# Tuning an antibody against a bacterial MscS domain-containing protein

A tyrosine on one of the target's β-strands sat at the centre of this site, approached by loops from both chains of the starting antibody Fv. The target was a bacterial mechanosensitive ion channel MscS domain-containing protein, and the sequence used may represent a single domain of it.

Target sequence: MDNRIENLSLKDLVELHDRIARRIWELEKGKLSEKLGEFQIGDRVNFQSEGKTVSGTVIRVNRKTLSVRSQEGYWYVAPWAVTKTS

Starting Fv: VH: EVQLVESGGALVQPGRSLRLSCAASGFTFSKYAMHWVRQAPGKGLEWVSGISGSGSSTGYADSVKGRFTISRDNAKNSLYLQVNSLRAEDTALYYCVKADFEETNGHVKYDGDAYWGQGTLVTVSS VL: DIVMTQFPLSLPVTPGEPASISCRSSQSLLNKYDDSELDWYLQKPGQSPQLLIYLVDNRASGVPDRFSGSGSGTDFTLKISRVEAEDVGVYYCMQSLKGLTFGQGTRLEIK

Co-folded model of the target and the binder:
């Protein structure tokens, strides 16, 4: 156990927690935004679902996901799970 | 093909109980949330209750909370609604409804295949 | 509870003419994926309701392309570009963000 954490006051612990949470959010938002920026409406893409490759078209870039239309239906997919095809 | 067949509706006196059933086929039952929706004669549609694919999460309209219990048996592909303390305002055609949405290993899929059964009629009359 | 309000409640239409039905929710219907949880159903006379449109603007399987949906957040519209006799029935909007809630219904009829 890190004794430095155990030596902090309640006020210091709350402040540290808030700083950590903000930094995590900033890093995740930046990486997510950068990854989403790799895609645009009309891109042909594929991804894996239940051991099968699904192919489809990006129809919208959402705040956290891509909306993809395929023959199988309408999907929300994480951008890091998706590969552009060209 | 998807089939939903409701049963258990009857003419009953106020205060009585019924158990409604819905037999499902033509899809992987445990993947989909299921609902009961009712329609009083000449009236619109009213949600009654819903249950997640696993059965772990349930919801109820305020008008039926404490009186109705939804359940499912995924081994028998069956959905149930226990309807207790029936009142005249519970008179309706009760539909079994399959949702068109599933979550699969980090993806969400809408297939546009929501299905409703034919309904089972519950009449509550003195 | 989320309240769904449809307009108009009665809609007489001449065959071949367009029709438009509005739906408003008391709260935003946006889900965590940035789609509005708003569907449209048609109940033809003597039949169970049938899904027409899901997530605002996606046609369900087998639904003709004369049906289209639009809107976001709290305000939504169903349009029929050319009404046919088979389109007669009651149209419902439905939210699925928190439980299910239906609008009052819009009765479409041929005049």

Numbering runs sequentially along each chain, not by an antibody scheme. Antibody residues are marked VH or VL, and unmarked residues belong to the target. All structures and outcomes were computed predictions, and none was measured.

That tyrosine, Y76, shared its strand with Y74 and W75. CDR-H3 ran alongside, with VH V108 and VH Y110 making backbone hydrogen bonds to Y76 and Y74, respectively. From CDR-L1, VL D35 hydrogen-bonded to both target tyrosines and formed a salt bridge with R60.

## Trial 1: VH H107Y

VH H107Y, in CDR-H3, ranked about level with the starting design. The histidine had packed against F47, S49 and W75 and hydrogen-bonded to the Q48 backbone. Tyrosine kept the S49 and W75 packing and added a hydrogen bond to S49, but gave up F47 and Q48. The exchange appeared even, and the starting design remained the reference, the running best against which each trial was judged.

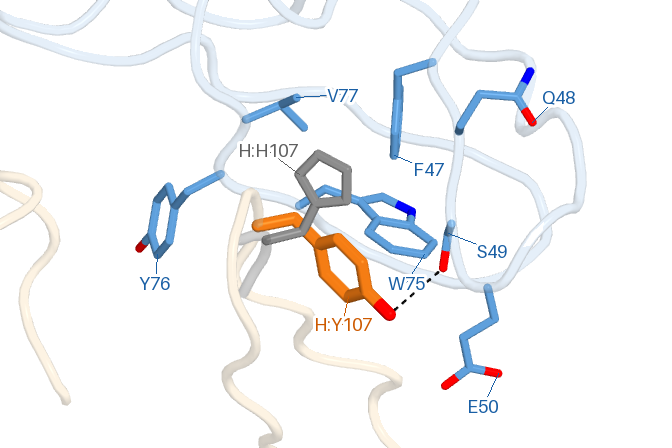
VH H107Y, with the old side chain in gray, the new one in orange, and target residues including F47, Q48, S49 and W75 in blue. Here and below, any dashes link polar atoms that lie close in one sampled model; the text follows the consensus of the predictions, so the two can differ.

## Trial 2: VH H107F/V108W and VL D35W/N58I

VH H107F/V108W with VL D35W/N58I was predicted to impair binding. The variant could not be placed reliably, so its contacts were unknown. The VL mutations removed the carboxylate that had engaged R60, Y74 and Y76 and the CDR-L2 amide that had hydrogen-bonded to R69, while the VH mutations added bulk near W75 and Y76. Lost polar bonds or crowding could have been responsible, and the set was discarded.

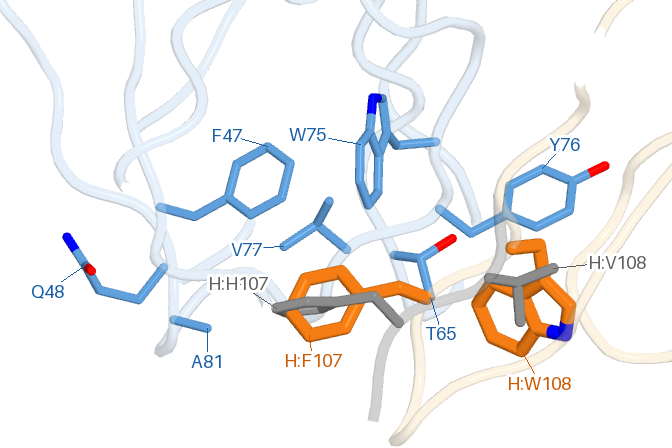
VH H107F/V108W laid onto the earlier design's pose, near F47, T65, W75 and Y76.

## Trial 3: VH E102I/H107Y

With VH E102I/H107Y, predicted affinity rose, and the pair became the reference. VH Y107 hydrogen-bonded to S49 and lay against S49, W75 and now V77. Elsewhere, VH G106 gained a backbone hydrogen bond with A78, and VL D35 gained packing against Y74.

Because the tyrosine alone had been neutral, the gain pointed to VH E102I, by itself or in combination. Yet neither residue at VH 102 made a lasting contact with the target. An indirect effect on the shape of CDR-H3 was plausible but unproven.

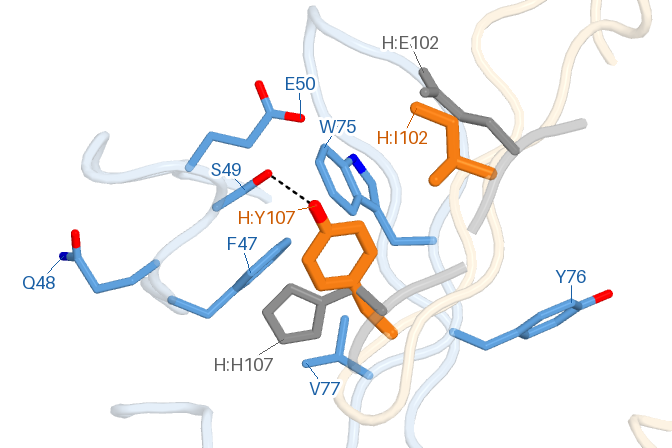
VH E102I/H107Y, shown with Q48, S49, W75 and V77.

## Trial 4: VH G106Q/Y107G/Y110N and VL D35A

VH G106Q/Y107G/Y110N with VL D35A ranked lower than the reference and was dropped. No dependable model of the complex emerged. The mutations stripped CDR-H3 of the rings that had covered Y74 through V77, replaced the glycine paired with A78, and removed the VL charge facing R60. With so much altered together, no single mutation could be blamed.

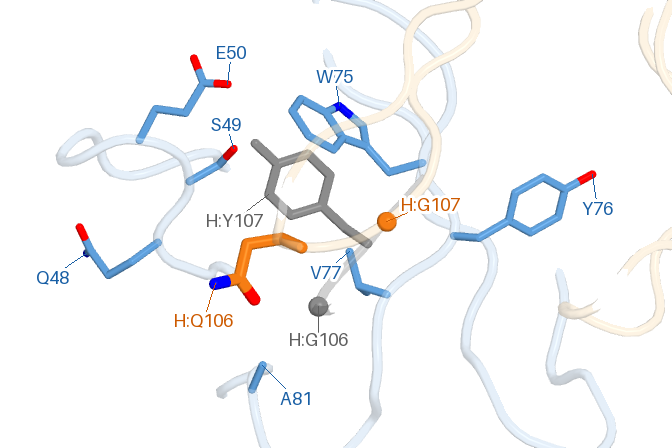
VH G106Q/Y107G, shown with S49, W75, V77 and A81.

## Trial 5: VH V108W

VH V108W was far inferior by the score, so valine stayed. Valine had paired with the Y76 backbone while packing against that residue, whereas the tryptophan variant had no well-defined placement. Small, β-branched valine suits an extended strand, and a bulky indole probably could not fit where VH and VL converged on Y76.

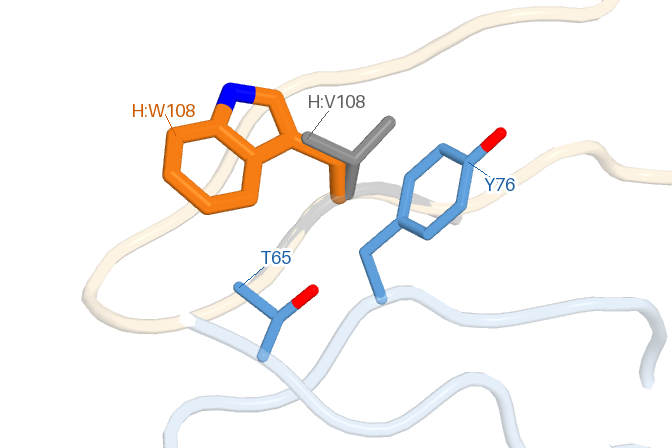
VH V108W beside T65 and Y76.

## Trial 6: VH Y107Q

VH Y107Q left predicted affinity essentially unchanged and was not adopted. Glutamine preserved the S49 hydrogen bond and V77 packing, and reached F47 and the Q48 backbone. Packing on S49 and W75 disappeared, as did the bond between VH G106 and A78. Together with trial 1, this suggested that the position accepted different side chains able to combine packing with hydrogen bonding.

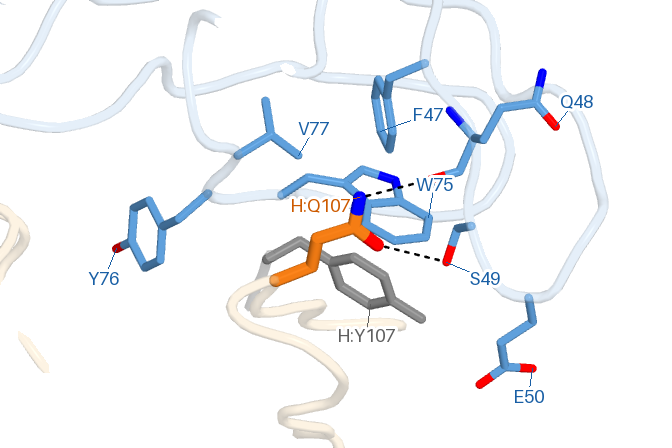
VH Y107Q among F47, Q48, S49, W75 and V77.

## Trial 7: VH Y110Q and VL N31M

Predicted affinity fell sharply with VH Y110Q and VL N31M, and neither was kept. In the reference, the VH tyrosine had rested against Y74 and Y76, while VL N31 in CDR-L1 had hydrogen-bonded to Y76. The variant's position was too uncertain to interpret. Weakening the hold on Y76 from both chains was a likely cause, though the two effects could not be separated.

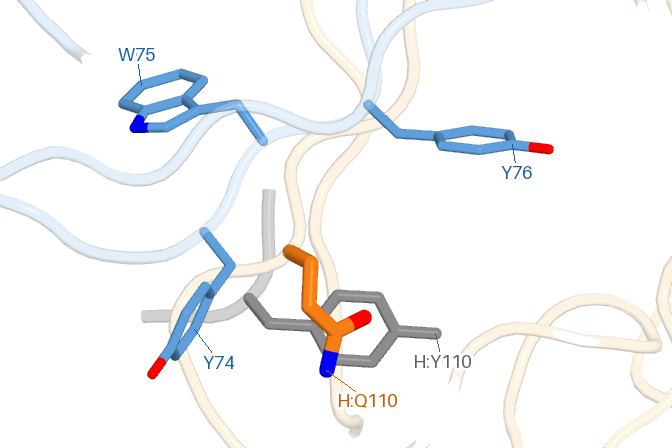
VH Y110Q beside Y74, W75 and Y76.

## Trial 8: VH Y107R/Y110L

VH Y107R/Y110L ranked far lower, leaving the reference unchanged. The prediction did not settle on a binding arrangement. Arginine brought a charge to the position that had packed against S49, W75 and V77, and leucine replaced the flat ring that had met Y74 and Y76. Either mismatch might have disturbed the strand pairing.

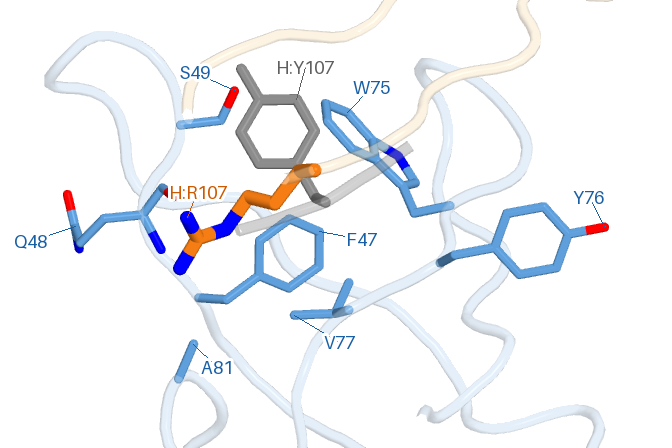
VH Y107R, shown with F47, S49, W75 and V77.

## Trial 9: VH G106L

VH G106L was predicted to improve binding and was carried forward. Leucine made the same backbone hydrogen bond with A78 as glycine and added no steady contact, so its contacts did not explain the gain. One possibility was that replacing flexible glycine helped CDR-H3 hold its bound shape.

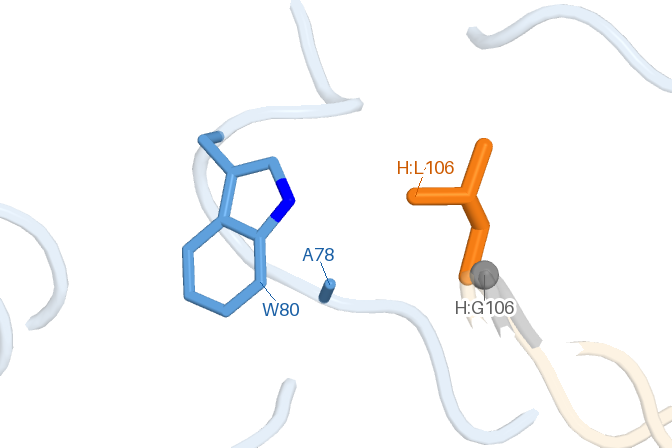
VH G106L near A78 and W80.

## Trial 10: VL Y33W/Y54W

VL Y33W/Y54W proved far inferior by the score and was set aside. At VL 33, in CDR-L1, tryptophan still lay against T65 and Y76, but the residue's backbone hydrogen bond to R60 vanished. At framework position VL 54, tyrosine had only grazed G73 and Y74, whereas tryptophan packed against Y74. The larger rings may have displaced the neighbouring loops, at a cost that the added packing did not repay.

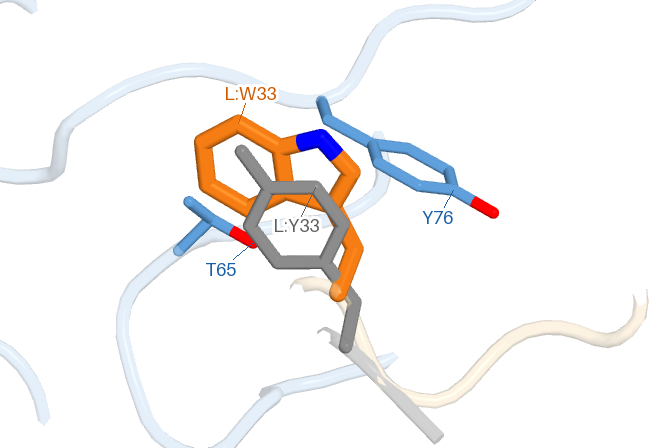
VL Y33W beside T65 and Y76, with the old binder laid onto the new pose.

## Trial 11: VH V108F/Y110S and VL N31W/D35L

VH V108F/Y110S with VL N31W/D35L was predicted to impair binding severely and was rejected. Every replaced residue had contacted Y76, and VL D35 had also supplied a salt bridge to R60. The new contacts could not be modelled with any certainty. Extra bulk at VH 108 recalled trial 5, but the missing ring and polar groups offered equally reasonable explanations.

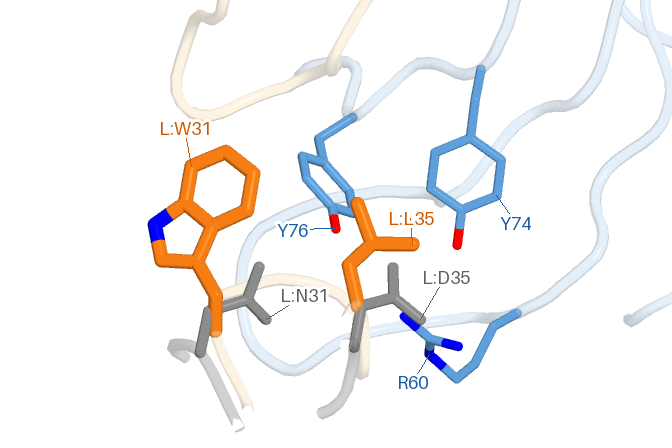
VL N31W/D35L laid onto the earlier design's pose, with R60, Y74 and Y76.

## Trial 12: VH Y110K

VH Y110K ranked lower and was not retained. Lysine maintained the backbone hydrogen bond with Y74 but lost the packing that tyrosine had made against Y76. This separated the residue's two jobs: strand pairing survived, so the loss probably came from trading a broad ring for a flexible, charged chain.

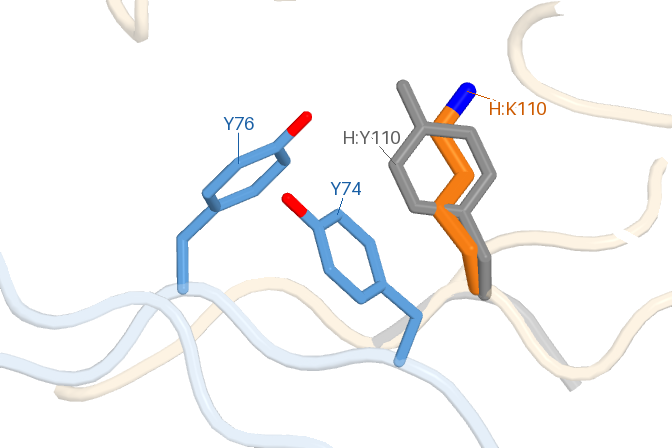
VH Y110K beside Y74 and Y76.

## Trial 13: VL L55A

With VL L55A, predicted affinity fell steeply, so leucine remained. This CDR-L2 residue had rested against Y74, whereas alanine made no persistent contact. The backbone hydrogen bond from VL Y33 to R60 also disappeared. The leucine therefore seemed both to cover Y74 and to help seat VL on the target.

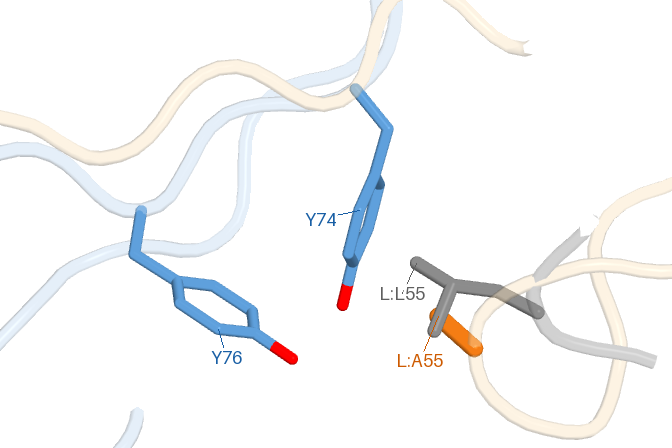
VL L55A, shown with Y74 and Y76.

## Trial 14: VH D111K

VH D111K ranked far below the reference and was discarded. The CDR-H3 aspartate had only brushed E72, and the lysine variant yielded no trustworthy complex. A positive charge near a glutamate might look attractive, and so faint a contact did not explain the loss. The aspartate may instead have supported the antibody's own loop structure.

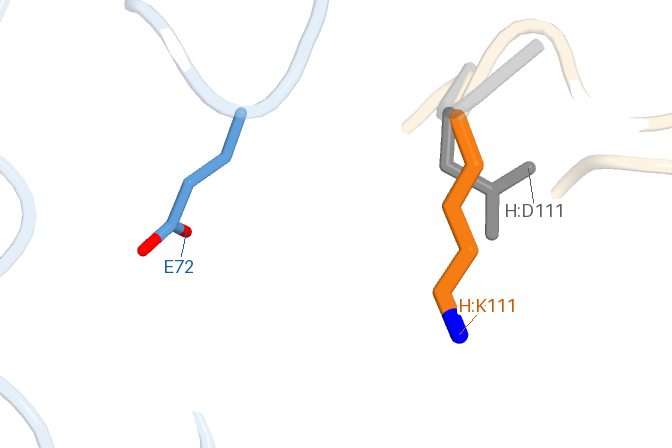
VH D111K near E72.

## Trial 15: VH V108I/Y110K

VH V108I/Y110K was far inferior by the score, and the reference stood. Isoleucine reproduced valine's backbone bond and packing with Y76, while lysine again held the Y74 backbone but lost Y76. The drop exceeded that from VH Y110K alone, suggesting that even one extra carbon at VH 108 was costly in this background. The contacts did not reveal why.

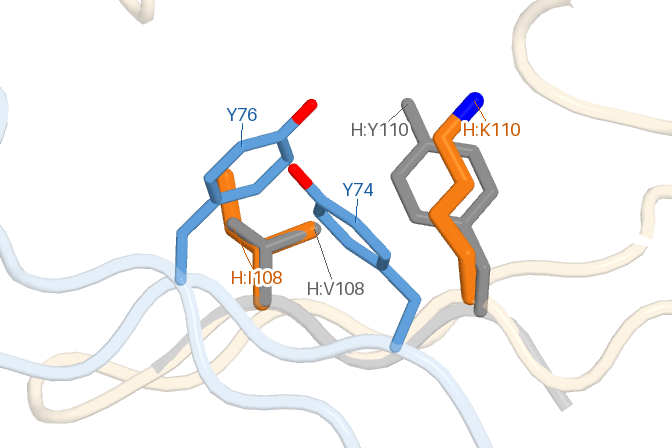
VH V108I/Y110K beside Y74 and Y76.

## Trial 16: VH Y110F

VH Y110F was superior by the score and entered the reference. Phenylalanine kept the Y74 backbone bond and packed against both Y74 and Y76, whereas the tyrosine by this stage had packed only against Y76. Removing the hydroxyl may have let the ring settle more closely against the pair. Read alongside the lysine result, this implied that the ring was the useful part of the side chain.

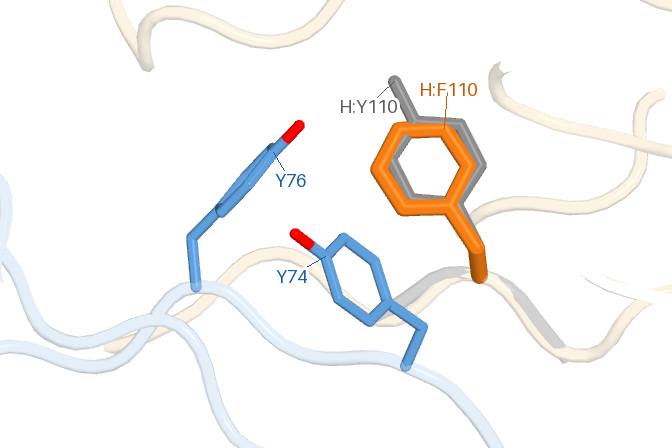
VH Y110F beside Y74 and Y76.

## Trial 17: VH L106V and VL Y33H/D34W/S36N

VH L106V with VL Y33H/D34W/S36N ranked higher and became the reference. VH V106 kept the backbone bond with A78. VL H33 retained the backbone bond to R60 and the packing against T65 and Y76, and added a hydrogen bond to T65. VL D34 had made a salt bridge with R63 and a backbone bond to R60, but tryptophan merely skimmed R60. VL 36 had no regular target contact before or after.

The new T65 bond was a plausible contributor, as was valine's preference for extended backbones, but none of these mutations was tested alone.

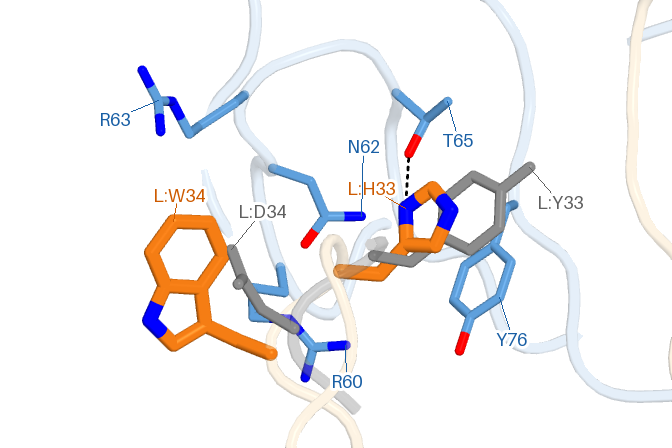
VL Y33H/D34W, shown with R60, R63, T65 and Y76.

## The final design

The best design came from trial 17 and ranked far higher than the start, with a confidently predicted interface. It carried VH E102I/G106V/H107Y/Y110F and VL Y33H/D34W/S36N.

Final Fv: VH: EVQLVESGGALVQPGRSLRLSCAASGFTFSKYAMHWVRQAPGKGLEWVSGISGSGSSTGYADSVKGRFTISRDNAKNSLYLQVNSLRAEDTALYYCVKADFIETNVYVKFDGDAYWGQGTLVTVSS VL: DIVMTQFPLSLPVTPGEPASISCRSSQSLLNKHWDNELDWYLQKPGQSPQLLIYLVDNRASGVPDRFSGSGSGTDFTLKISRVEAEDVGVYYCMQSLKGLTFGQGTRLEIK

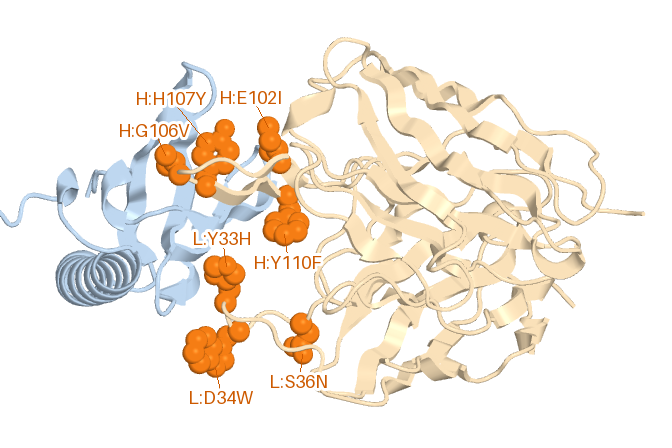
The whole final complex, with the target in pale blue, the binder in pale orange, and side chains that differ from the start as orange spheres.

## What this target wants from a binder

The predictions favored a CDR-H3 that paired its backbone with Y74, Y76 and A78. That meant compact valine at VH 108, an aromatic ring at VH 110, preferably phenylalanine, and leucine or valine over glycine at VH 106. VH 107 was more permissive, accepting histidine, tyrosine or glutamine near S49. Isoleucine at VH 102 was favored alongside VH Y107 despite lacking a steady contact.

In VL, the favored designs covered Y74 with VL L55 and offered polar partners: VL N31 for Y76, VL D35 for R60 and both tyrosines, VL N58 for R69 and, in the best design, VL H33 for T65. Of these, only the leucine was tested in isolation. The salt bridge from VH K31 to E50 and the packing of VH K109 against E72 and W75 were present at both start and finish, but were never probed.

The predictions disfavored more bulk at VH 108, loss of the ring at VH 110, alanine at VL 55, lysine at VH 111, and paired tryptophans at VL 33 and VL 54. Overall, they favored a close fit around Y74 and Y76, with backbone pairing and the surrounding hydrogen bonds intact.